# A Minibinder for a Sphingomonas Response Regulator

The surface covered by this 63-residue minibinder belongs to a response regulator from Sphingomonas. It comprises the face of one helix, a neighbouring loop and the start of another helix.

Target sequence: MATAKLLIVDDNAIVRQMIACLARELGMSVIEAASVDAARAWLAGGDVDVLLCDDDLGAGLSGVEFIVSDTMQMPATIVLMSGNPKPNGLQEGIRYLCKPFTIRQLEIELLPYPSRSDSAPGIPKSVMI

Starting binder: QVNLFDVIEVPSARDGRRLARVAGRLHRQLVRQGAPEEAVRSFAYNTRRQEEAARELARKEAQ

Here is the predicted structure of the unmutated complex.
Amino acid sequence: MATAKLLIVDDNAIVRQMIACLARELGMSVIEAASVDAARAWLAGGDVDVLLCDDDLGAGLSGVEFIVSDTMQMPATIVLMSGNPKPNGLQEGIRYLCKPFTIRQLEIELLPYPSRSDSAPGIPKSVMI
Amino acid sequence: QVNLFDVIEVPSARDGRRLARVAGRLHRQLVRQGAPEEAVRSFAYNTRRQEEAARELARKEAQ
Repeated sequence: MATAKLLIVDDNAIVRQMIACLARELGMSVIEAASVDAARAWLAGGDVDVLLCDDDLGAGLSGVEFIVSDTMQMPATIVLMSGNPKPNGLQEGIRYLCKPFTIRQLEIELLPYPSRSDSAPGIPKSVMI
Repeated sequence: QVNLFDVIEVPSARDGRRLARVAGRLHRQLVRQGAPEEAVRSFAYNTRRQEEAARELARKEAQ
């Protein structure tokens, strides 16, 4: 069973490093990128399972603009974190993590399993694998 | 200036202790790596805030 690889894109080093440590405690392999350019270099390698991207990346593209501009290079699981409420019209398949979020909320969004909008109650996700 | 409470919510003393432990480990790592003093100071400030929040939550939970 291969270790899931997370790419965290956030220009805030403190936030990025805290989240990276939390994700490593989950057993993930974590790559950090402080910019869109660095993130693109990692994604070109094609070995990323989960992208966690901050929407506020300072100057240049926002996280959502980055994600939609590079669609073909994106991993299967994409999580956007933002200080704003989830916008109407956010692309289907992008998970949304509204700041502030708890450690549990972060862990739920990072785990590689089916969308939580699946309304099949009574079956734990761990049983389905 | 980054306020970690704007990013990570701390609903319990347990979460606060976990974040404080992680922050302490990262602070030591930044010092060893020779990170710029501004970054170290900012991180130390956020670590202290997390420790204070954890203690307050622990007091509230003990009641």

The target's first helix presents Ile14, Gln17, Met18, Cys21, Leu22 and Glu25. The loop runs from Lys99 to Thr102 and leads to Ile103 and Glu107. The binder meets them with an N-terminal loop and two helices.

Nothing here is measured in a laboratory: all structures and outcomes are computed predictions. Each mutant is built on, and compared with, the best design so far, called the template. Mutations always refer to the binder.

## The helical face

D15I replaces an aspartate in binder helix 1 that rests against target Ile103. The mutant is likely a far poorer binder than the template. The model cannot place it reliably on the target, so no contacts are available to explain the loss.

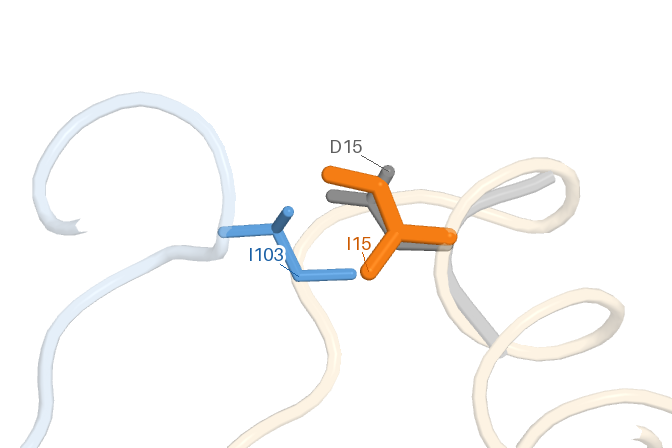
D15I, overlaid on the template's pose, with the old side chain in gray, the new in orange and target Ile103 in blue. The close-ups each come from a single predicted structure, whose polar contacts are dashed; the description keeps to bonds found in a majority of the models.

A23E/F43W alters both binder helices, where Ala23 touches target Met18 and Phe43 lies against target Ile14 and Met18. The complex is predicted to form less readily. Both new residues keep those partners; a charge beside methionine, a bulkier ring, or both may be responsible.

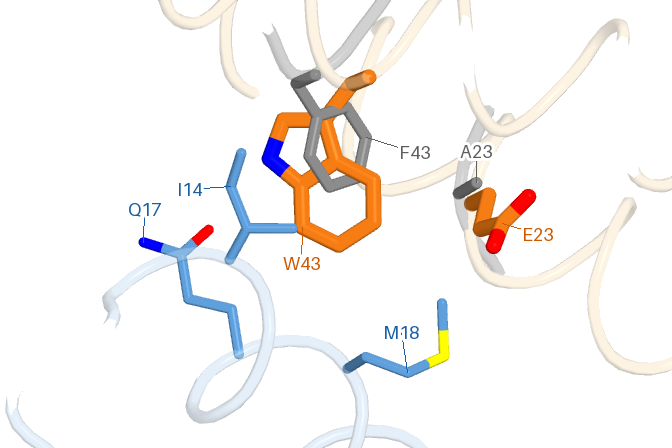
A23E/F43W beside target Ile14, Gln17 and Met18.

R18N changes a helix 1 arginine that forms salt bridges with target Glu25 and Glu107 and leans on Leu22 and Ile103. By the model's reckoning, this mutant is a weaker binder. Asparagine only grazes Ile103, and the likely cost is the loss of a long, positive side chain that reaches both glutamates.

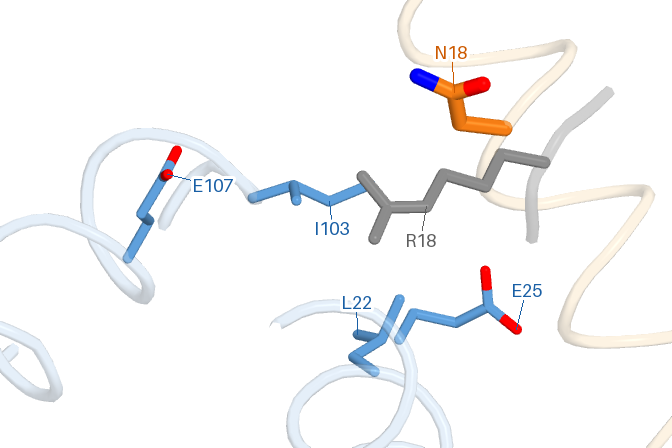
R18N with target Leu22, Glu25, Ile103 and Glu107.

## The paired loops

E9D shortens a binder loop residue that lies along target Pro100, Phe101 and Thr102 and makes a backbone hydrogen bond to Phe101. Per the model, it probably leaves recognition intact. Aspartate keeps all these contacts, consistent with a pairing that relies on the main chain.

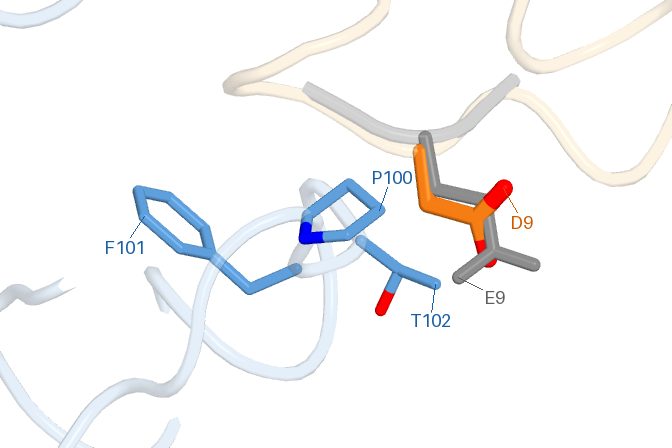
E9D alongside target Pro100, Phe101 and Thr102.

I8E/R18Y replaces the salt-bridging Arg18 together with binder loop residue Ile8, which brushes target Leu22, Pro100, Phe101 and Ile103. In this model, the pair appears to leave the binder much worse at binding. No dependable arrangement of the complex emerges. Plausibly, a carboxylate among nonpolar groups compounds the loss of arginine, but the effects cannot be separated.

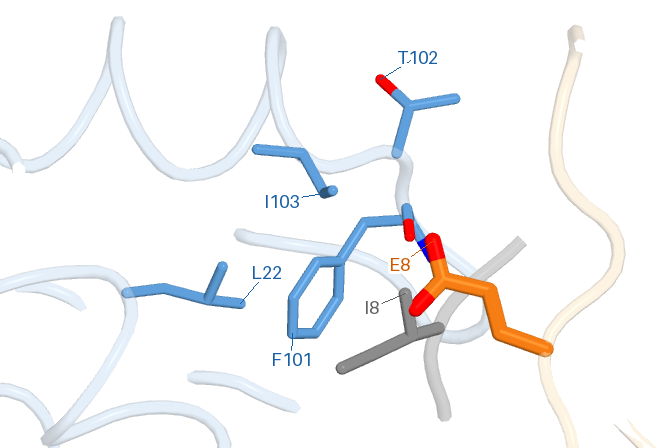
I8E, overlaid on the template's pose, near target Leu22, Phe101, Thr102 and Ile103.

D6P changes a binder loop aspartate in light contact with target Lys99 and Pro100. The predicted association is weaker than the template's. Proline skims only Pro100, while binder Val2 loses target Asn12 and binder Ala23 loses target Met18. Its rigid ring may distort the loop.

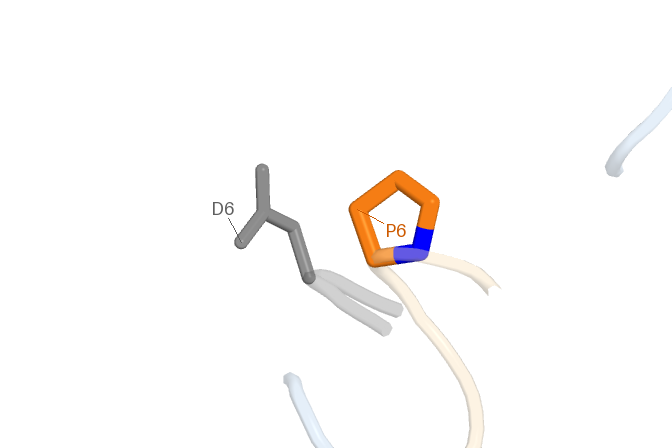
D6P, with no target residue close enough to be drawn.

## Around target Gln17 and Met18

F43R puts arginine in place of the helix 2 ring that covers target Ile14 and Met18. The result is likely a poorer binder. Arginine keeps Ile14 and hydrogen-bonds to target Gln17 but leaves Met18, and binder Leu4 and Ala23 also lose contacts. A long, charged side chain seems ill suited to this nonpolar patch.

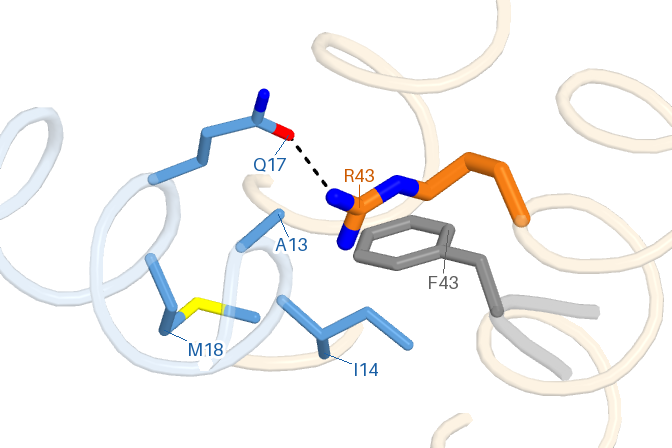
F43R near target Ala13, Ile14, Gln17 and Met18.

L26V/A39T trims a helix 1 leucine touching target Gln17, Met18 and Cys21, and replaces a helix 2 alanine with no lasting target contact. The complex is expected to form more readily, and this mutant becomes the template. Val26 keeps the same partners, while Thr39 makes no regular contact. Binder Val22 now reaches target Leu22, and binder Arg25 reaches target Cys21. Helix 1 may sit more snugly, although neither mutation can be credited alone.

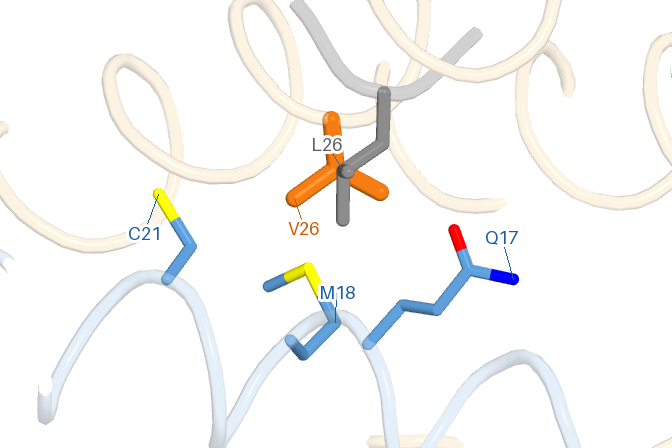
L26V against target Gln17, Met18 and Cys21.

L19V/R25H alters helix 1, where Leu19 touches target Met18 and Ile103, and Arg25 touches target Cys21 and pairs with Glu25. The model reckons this mutant as good a binder as the template, which is retained. Valine keeps only Ile103, and histidine merely grazes Cys21, suggesting that this salt bridge is dispensable.

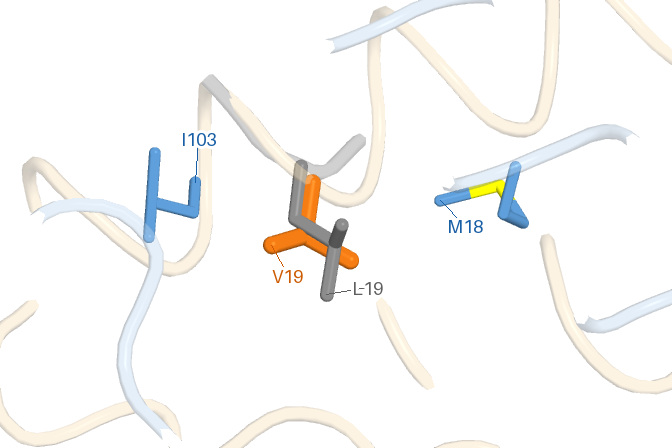
L19V with target Met18 and Ile103.

## The nonpolar centre and its edges

I8F/Q50L exchanges the binder's Ile8, only loosely in touch with target Leu22, Pro100, Phe101 and Ile103, and its Gln50, a helix 2 residue without a regular target partner. Per the model, recognition is probably greatly enhanced, and both mutations enter the template. Phe8 nestles against target Met18, Leu22 and Phe101, apparently filling space that isoleucine cannot. Leu50 gains no steady contact, though an indirect contribution remains possible.

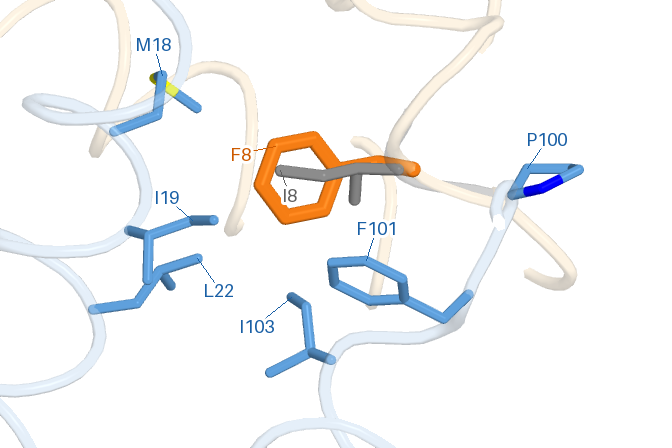
I8F among target Met18, Ile19, Leu22, Pro100, Phe101 and Ile103.

F8Y/L30P adds a hydroxyl to that ring and replaces a helix 1 leucine that brushes target Gln17. The modelled mutant appears worse at binding. Tyr8 keeps Met18 and Phe101 but loses Leu22, while Pro30 still brushes Gln17. The hydroxyl may suit these nonpolar surroundings poorly, or proline may disturb the helix.

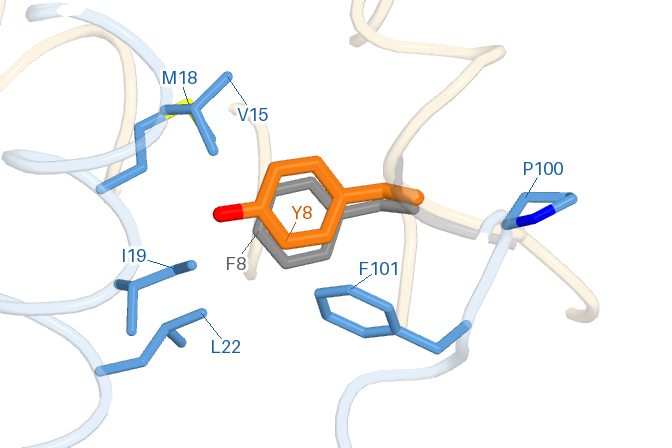
F8Y among target Val15, Met18, Ile19, Leu22, Pro100 and Phe101.

V26F/L30Q enlarges the binder valine that touches target Gln17 and Cys21 and makes the nearby Leu30 polar. The computed association is about as strong as before, so the template stands. Phe26 keeps both partners, and Gln30 just reaches Gln17. Small size therefore seems not to be required at position 26.

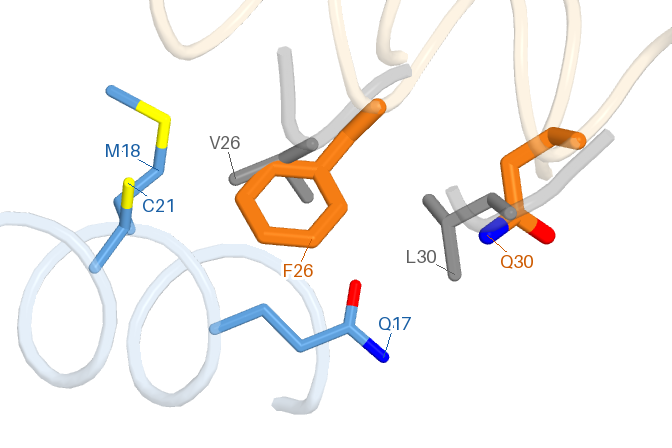
V26F/L30Q beside target Gln17, Met18 and Cys21.

V7K/L19I replaces binder Val7, which contacts target Val15 and Phe101 and bonds to the latter's backbone, and binder Leu19, which touches target Ile103. This is likely a poorer binder than the template. Ile19 keeps its contact. Lys7 preserves the backbone bond but loses the packing against Phe101 and approaches target Lys99, making charge repulsion a plausible cause.

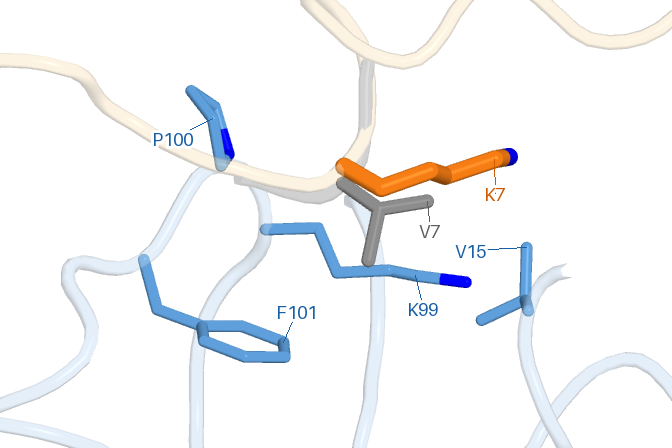
V7K near target Val15, Lys99, Pro100 and Phe101.

F8W/R18P enlarges the binder ring seated on target Met18, Leu22 and Phe101 and removes the arginine paired with target Glu25 and Glu107. The complex is predicted to form far less readily. Tryptophan adds contacts with target Ile19, Ile103 and Leu106, but proline forfeits both salt bridges and may disrupt helix 1. Tryptophan's own effect remains unknown.

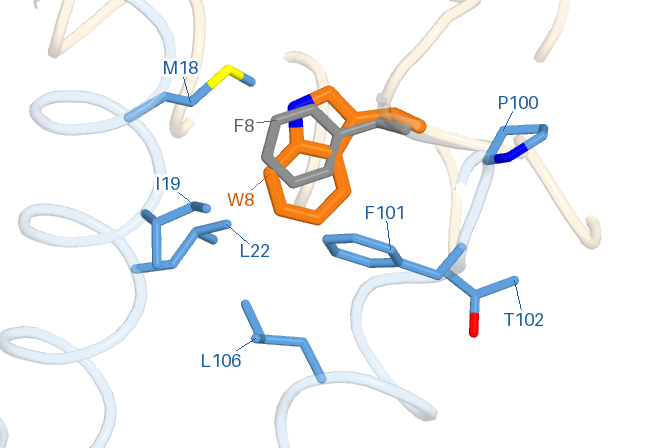
F8W among target residues including Met18, Ile19, Leu22, Phe101 and Leu106.

## The patch at target Ile14

F43A strips the ring from the helix 2 residue touching target Ile14 and Met18. By the model's reckoning, the mutant is a much stronger binder, and it becomes the template. Alanine keeps only Ile14, but binder Val26 now reaches Ile14 too, and binder Gln29 and Gln33 hydrogen-bond to target Gln17. In exchange, binder Arg21 loses its salt bridge to target Glu25, and binder Arg25 and Val26 leave target Cys21. Removing bulk probably lets helix 1 settle toward Gln17, which fits the poorer results of the mutants carrying Trp43 or Arg43.

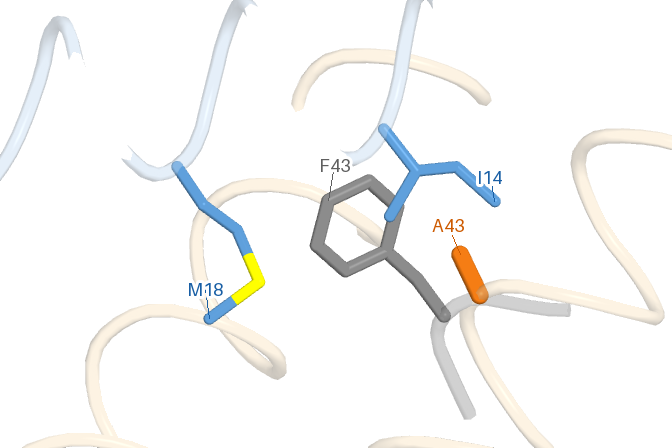
F43A beside target Ile14 and Met18.

## Along the target loop

E9S/L30T changes binder Glu9, which lies along target Pro100 to Thr102, and binder Leu30, which now skims target Ala13, Ile14 and Gln17. Per the model, recognition is probably unaffected, and the template stays. Serine preserves the loop contacts and backbone bond. Thr30 has no lasting target contact, and binder Gln29 loses its hydrogen bond to Gln17, apparently at little cost.

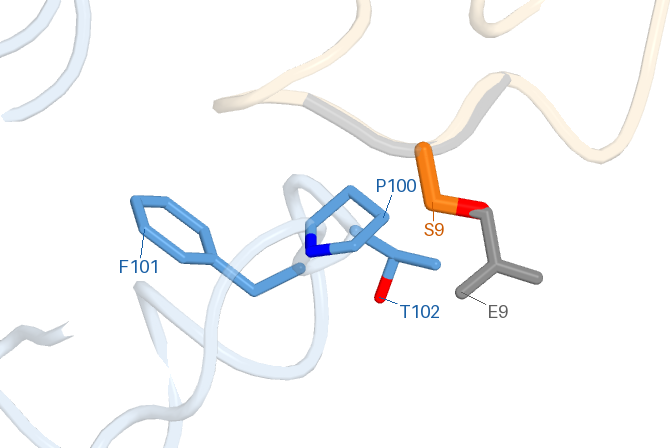
E9S alongside target Pro100, Phe101 and Thr102.

D6S/E9G replaces the binder aspartate that brushes target Lys99 and Pro100 and removes the Glu9 side chain from beside the same loop. In this model, the mutant appears no better or worse at binding, and it is not carried forward. Ser6 makes the same light contacts. Gly9 loses the packing yet keeps the hydrogen bond to target Phe101, again suggesting that the backbone matters most here.

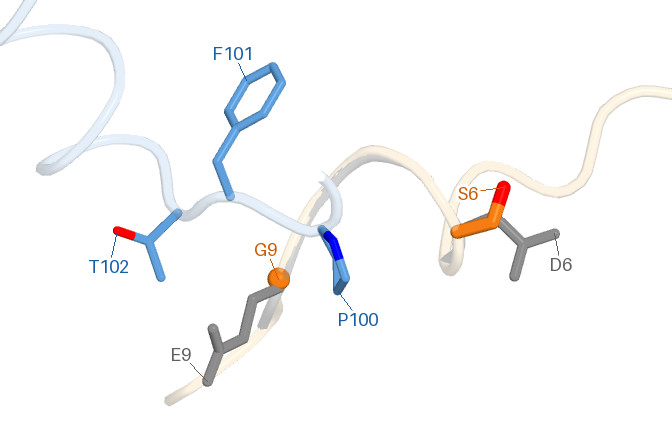
D6S/E9G near target Pro100, Phe101 and Thr102.

## The whole interface

The best design carries I8F/L26V/A39T/F43A/Q50L. Its interface is modelled with confidence, and it is predicted to bind far better than the starting design.

Final binder: QVNLFDVFEVPSARDGRRLARVAGRVHRQLVRQGAPEETVRSAAYNTRRLEEAARELARKEAQ

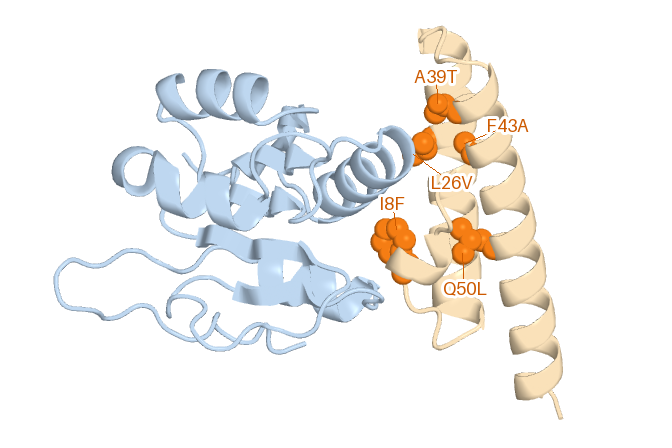
The final complex, with the target in pale blue, the binder in pale orange and side chains that differ from the start as orange spheres.

The predictions favor a binder loop whose backbone pairs with target Phe101 through positions 7 and 9. Position 7 suits a nonpolar residue such as valine, whereas position 9 accepts varied side chains. Between them, the best designs place phenylalanine at position 8 against target Met18, Leu22 and Phe101.

In the helices, they favor arginine at position 18 to bridge target Glu25 and Glu107, nonpolar residues at 19, 22, 23 and 26, and a small residue at 43 beside target Ile14. Asp15 is best retained, although the contacts do not show why.

They disfavor proline at position 6 and bulk at 43. On the less certain evidence of paired mutations, they also argue against charge at 7, 8 or 23 and against proline within helix 1.